A binder at this site has to satisfy two kinds of chemistry: a helix with exposed hydrophobic side chains that need covering, and beside it a strand edge whose polar backbone needs hydrogen-bond partners. The target is a putative bacterial pterin-4-alpha-carbinolamine dehydratase.

Target sequence: MMITEEEATTMTEPSNAESDDQPQNEGLTDDEVRAALGRLPGWQLRDGALRRRFEFADFAEAFAFMSRVAPLAEAANHHPDWSNSYNVVTVDLISHDAGTLTMRDTDLAAAIQRVA

Starting minibinder: NVFEMEVKAQESVDEKDVLRLVEFIEREFKKRGFEVKAKIVWSKEKPKPPDPEFKGDGLVEMHKEENGVRKINVYLSESEGLKSLSQ

The two are predicted to dock like this:
Amino acid sequence: MMITEEEATTMTEPSNAESDDQPQNEGLTDDEVRAALGRLPGWQLRDGALRRRFEFADFAEAFAFMSRVAPLAEAANHHPDWSNSYNVVTVDLISHDAGTLTMRDTDLAAAIQRVA
Amino acid sequence: NVFEMEVKAQESVDEKDVLRLVEFIEREFKKRGFEVKAKIVWSKEKPKPPDPEFKGDGLVEMHKEENGVRKINVYLSESEGLKSLSQ
């Protein structure tokens, strides 16, 4: 029964990570994805990823947007699959380690639209 | 914090426009604390098939590889959109 200080350490360990409360790494259900899309205007579900197309006046503005997103992705340790066609940026978000969408994807989508 | 950038440009694209793009990307990322190491590869063929959902002829992809390397892949088949990079 020496669960005292070690339990405090153990409290930070995997048993508390029985992961009911760690939604950022778990795949979202279809209903959760639908609810998230309702809060993310302009985003679509495509091939299991969140996708949104952003259109700008020219390439300089499109790429400046991409450069604003880069530090957000670094801070979140979560990086989009994305592309640009001159004045258009297309962003795909999926959690490859989970093989599906997680809260990391929907959180980053929300952050991205704030800098668009 | 380094991005490795490969620019695959179709030979029809004006080299001056490709160089302006590289310099622009390097400046924008440096403002945010990132360095970019770039190389340019020229191709007679269009360097990548277009995504069926896009109508543009240029493409920039960014991703992080499993080994931690940050990549920028640029595929250029025309330079019209690049002319806006001049100050």

Initially, the binder's first helix lies across target Phe59 and Phe63, while its third strand pairs with the target's edge around Trp82 and Asn84. All structures and outcomes here come from computational prediction of the interface, not from measurement.

The first mutant, M62E in the third strand, is predicted to bind worse. Methionine packs against target Met66 and Trp82, with a backbone hydrogen bond to the latter. Glutamate yields no reliable pose, so the cost of burying a charge there is only a plausible explanation.

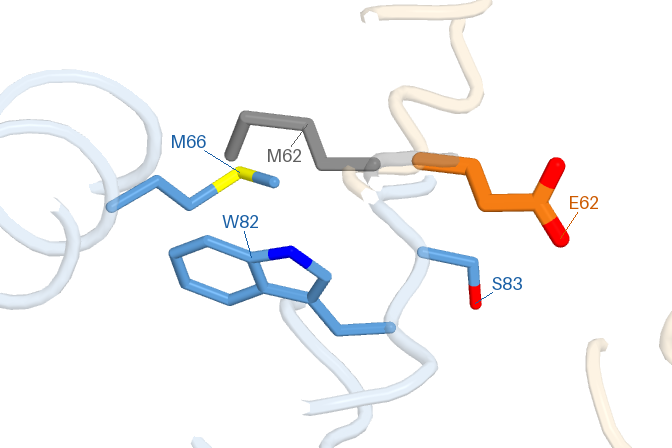
M62E overlaid on the earlier pose near target Met66 and Trp82, with the old side chain gray, the new orange and target residues blue. Only one of the repeated predictions is pictured each time, with dashes for its possible hydrogen bonds; only those that persist from model to model count as bonds in the text.

L59I with E61R, in the same strand, is predicted to be tolerated, with no clear gain, and is not kept. Isoleucine rests on target Ser83 as leucine does and adds a backbone hydrogen bond with Asn84, while arginine also reaches Ser83. Binder Asp51 nears target Asp92, a repulsion that may offset these additions.

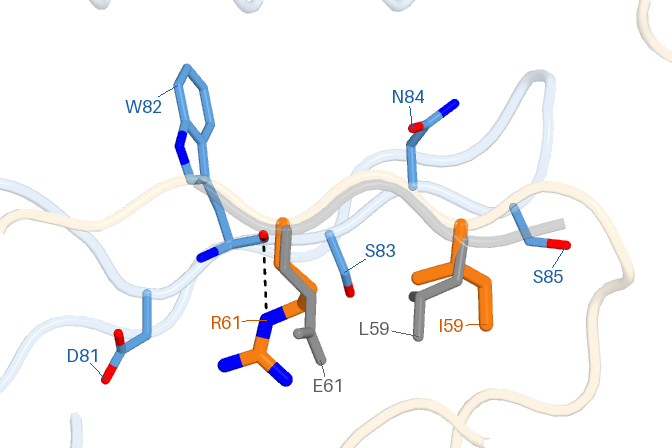
L59I and E61R along the target strand from Asp81 to Ser85.

With G58L, also in the third strand, predicted affinity is higher, and this becomes the best design so far. Glycine only grazes the target, whereas leucine packs against its Phe59 and Tyr86, and binder Leu82 also reaches Phe59. Covering those aromatic rings probably supplies the benefit.

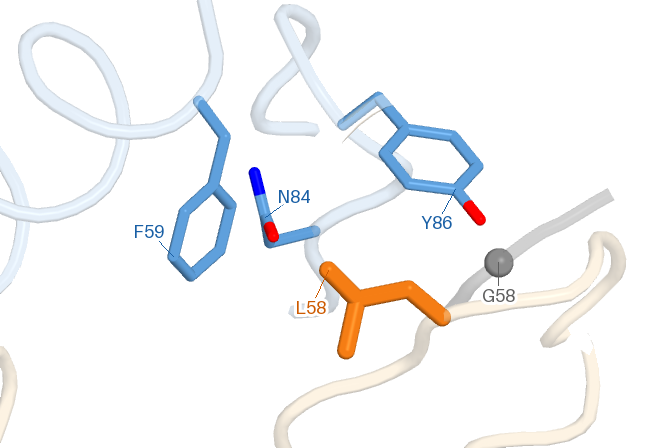
G58L beside target Phe59, Asn84 and Tyr86.

Adding L59D is expected to help, and it is carried forward. Leucine now scarcely meets the target, but aspartate hydrogen-bonds to target Ser85, suggesting that a short polar group suits this spot. Binder Leu58 also gains backbone pairing with target Tyr86, and binder Glu28 and Glu78 bond to target Ser67 and Tyr86, respectively.

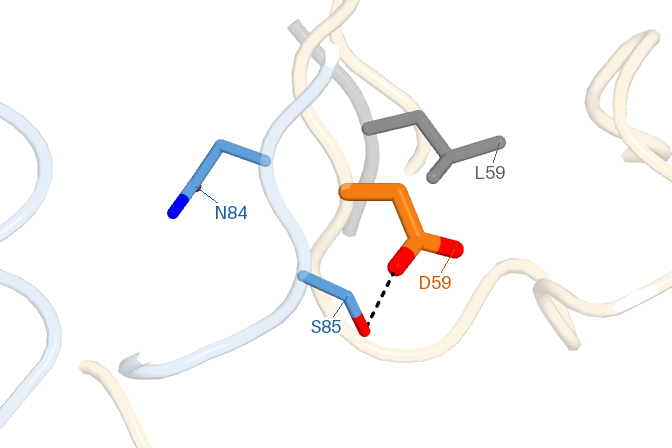
L59D beside target Asn84 and Ser85.

L58H is predicted to bind far worse, so leucine stays. Histidine gives up both the packing on target Phe59 and Tyr86 and the backbone bond to Tyr86. A flat, polar ring seems a poor replacement for an aliphatic group in this hydrophobic corner.

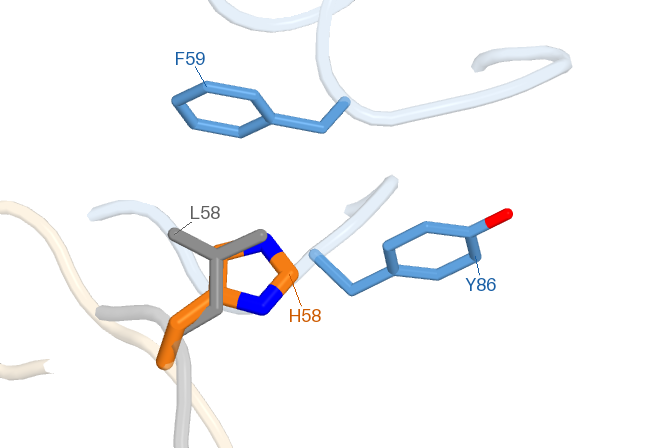
L58H beside target Phe59 and Tyr86.

Combining L21T in the first helix with D57L in a loop lowers predicted affinity. Binder Leu21 lies on target Phe59 and binder Asp57 on target Tyr86, and neither replacement holds a steady contact. Threonine may be too short to cover the ring, though either substitution could be responsible.

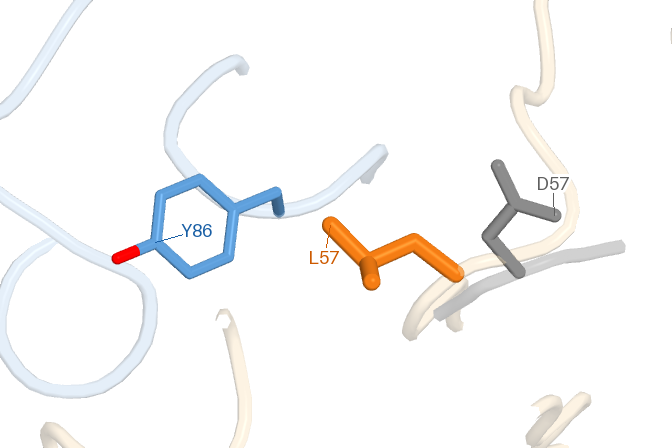
D57L near target Tyr86.

F34H in the loop after the first helix, with S84Y in the second helix, is predicted to be very damaging. Phenylalanine covers target Ala70, Pro71 and Glu74, while histidine merely brushes Pro71. Tyrosine loses serine's contact with target Asp58 and its hydrogen bond to the Ala60 backbone. Both ends of the target helix thus lose contacts, and the costs cannot be separated.

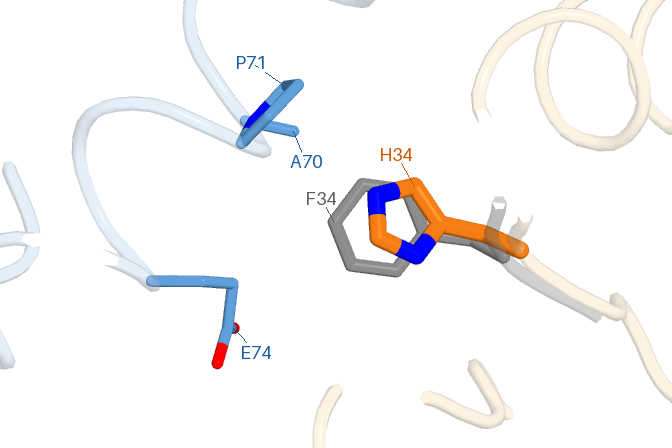
F34H beside target Ala70, Pro71 and Glu74.

Back in the third strand, D59R is expected to hurt. Arginine hydrogen-bonds to target Ser83 instead of Ser85, and binder Phe54 and Asp57 lose their packing. The longer, positive side chain finds a partner but may unsettle the neighboring loop.

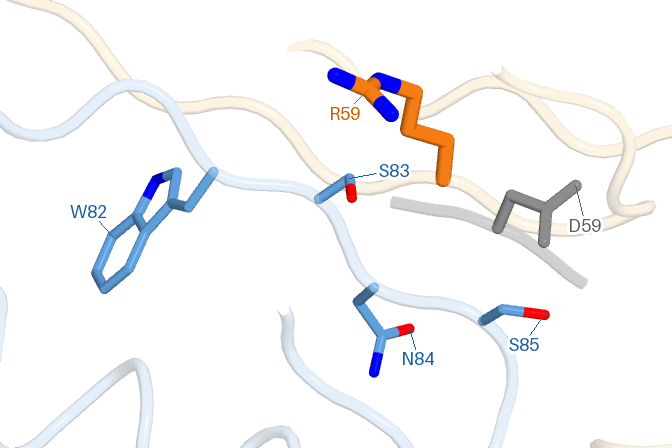
D59R along target Trp82 to Ser85.

N1W, at the binder's amino terminus, leaves predicted affinity essentially unchanged and is not retained. Asparagine hardly reaches target Glu74, whereas tryptophan lies against it and Pro71. The contacts do not explain why this extra packing brings no gain.

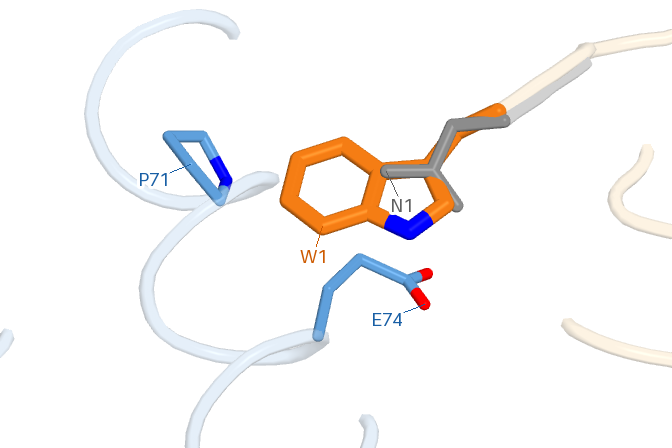
N1W beside target Pro71 and Glu74.

The D59Q mutant is predicted to bind worse. Glutamine only skims target Ser83 and Asn84, and the hydrogen bond to Ser85 disappears. Polarity alone appears insufficient, and aspartate's length or charge probably matters.

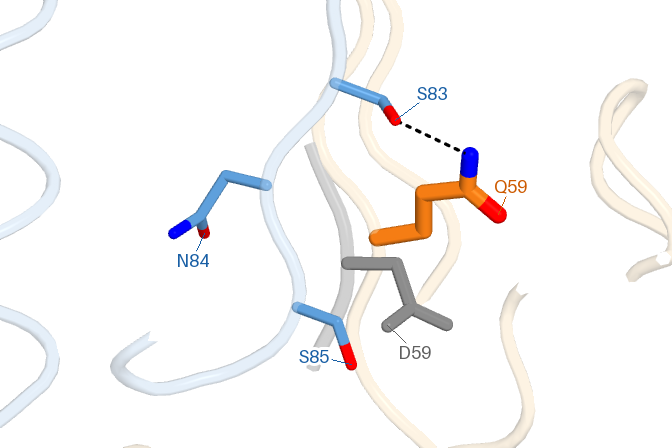
D59Q beside target Ser83, Asn84 and Ser85.

For R32L with F34I, where the first helix runs into its loop, predicted affinity is much lower. Leucine still touches target Ser67 and Pro71 but cannot make arginine's hydrogen bond to Ser67. Isoleucine abandons the patch around target Pro71 that phenylalanine covers. This again points toward binder Phe34, without isolating it.

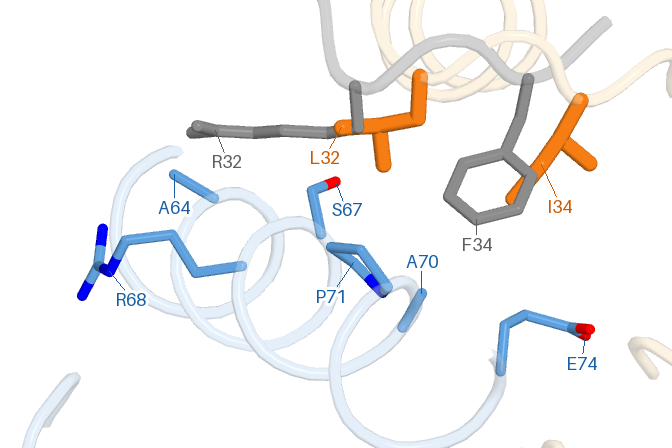
R32L and F34I facing target Ser67, Arg68, Ala70, Pro71 and Glu74.

R32Q together with D57G is predicted to be advantageous, and both enter the best design so far. Glutamine keeps the packing on target Ser67, Arg68 and Pro71, losing the Ser67 hydrogen bond but removing a positive charge next to Arg68. Glycine largely releases target Tyr86, while nearby binder Glu53 gains a salt bridge to target Arg51 and binder Lys55 a backbone bond to target Ser85. Relieved repulsion, a freer loop or both could account for the gain.

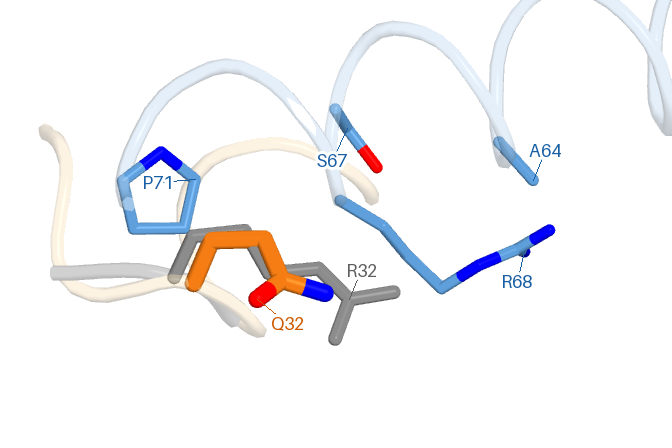
R32Q beside target Ser67, Arg68 and Pro71.

Pairing D59L with L85V in the second helix is expected to hurt badly. Leucine cannot keep aspartate's hydrogen bond to target Ser85, and the salt bridge to target Arg51 also goes. Valine still contacts target Phe59 and Ala60, although its shorter side chain may cover them less well.

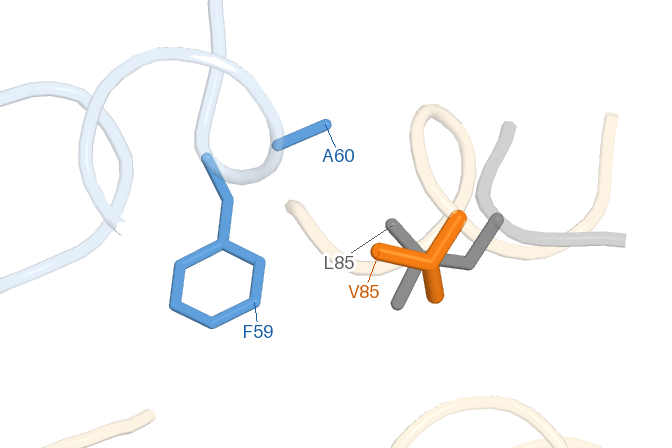
L85V beside target Phe59 and Ala60.

A mutant with E28H in the first helix and E53D in the loop is predicted to bind worse. Histidine preserves glutamate's packing on target Phe63 and Ala64. Aspartate, a methylene shorter, loses the salt bridge to target Arg51, which is the more visible loss but not a proven cause.

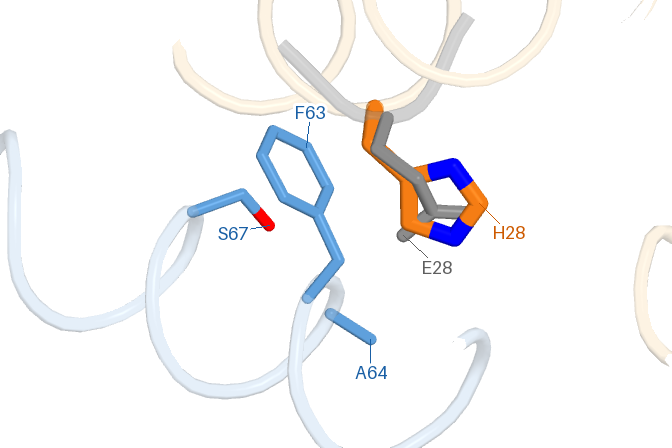
E28H beside target Phe63, Ala64 and Ser67.

With F29M in the first helix and F54N in the loop, predicted affinity is higher, and both are kept. Methionine takes over phenylalanine's contacts with target Phe63 and Ser67, while asparagine exchanges packing on target Ser83 for a hydrogen bond to Ser85. Binder Val60 and Met62 now reach target Phe63, perhaps because the slimmer Met29 leaves room. The salt bridge to target Arg51 is lost, so it appears dispensable.

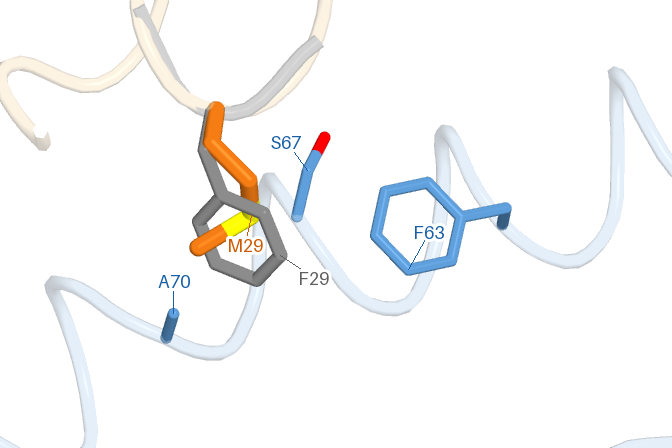
F29M beside target Phe63, Ser67 and Ala70.

F24S in the first helix plus R70H in the fourth strand is predicted to be severely damaging. Serine retains none of phenylalanine's packing across target Phe59, Ala60 and Phe63. Histidine hydrogen-bonds to target Glu74 where arginine forms a salt bridge. Uncovered hydrophobic surface and weaker charge pairing may both contribute.

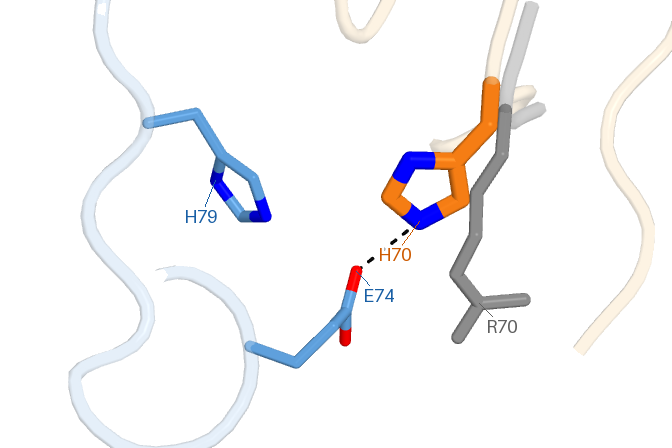
R70H near target Glu74 and His79.

Predicted affinity is far lower for D59L with K64D, both in the third strand. Lysine forms a salt bridge with target Glu74, whereas aspartate puts a like charge beside it, despite hydrogen-bonding to target His79. Leucine packs on target Ser85, which binder Asp59 by now only grazes. Repulsion is a likely cause, but D59L appears in another heavily weakened prediction and may share the blame.

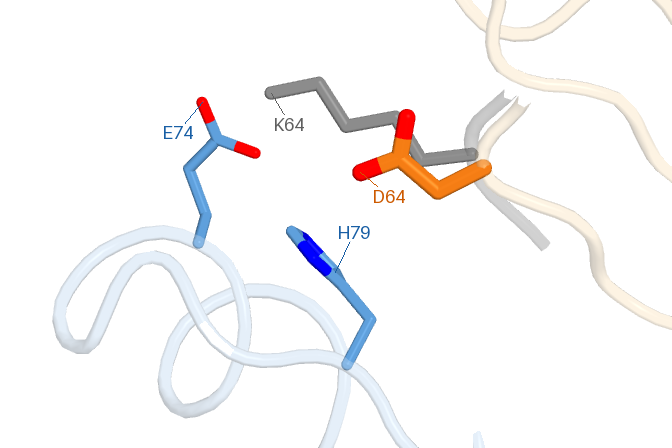
K64D beside target Glu74 and His79.

The best design overall carries F29M, R32Q, F54N, D57G, G58L and L59D, and is predicted to bind far better than the start, with a confidently modelled interface.

Final sequence: NVFEMEVKAQESVDEKDVLRLVEFIEREMKKQGFEVKAKIVWSKEKPKPPDPENKGGLDVEMHKEENGVRKINVYLSESEGLKSLSQ

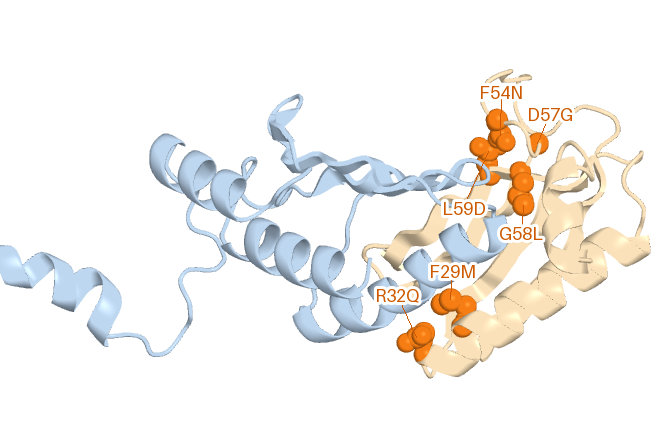
The final complex, with the target pale blue, the binder pale orange and side chains that differ from the start as orange spheres.

The predictions favor continuous hydrophobic cover over target Phe59, Phe63 and Met66, supplied by binder Leu21, Phe24, Ile25, Met29, Leu58, Val60, Met62 and Leu85, with binder Phe34 extending to target Pro71. Single substitutions support leucine at binder position 58 most clearly and argue against an acid at 62. Along the strand edge, the models favor backbone pairing through binder Leu58 and Val60, and short polar side chains, Asp59 and perhaps Asn54, near target Ser85.

At the rim, where the evidence comes from paired substitutions, they favor positive binder Lys64 and Arg70 beside target Glu74, and neutral binder Gln32 beside target Arg68. They disfavor shrinking the hydrophobic anchors, making them polar, or placing like charges face to face.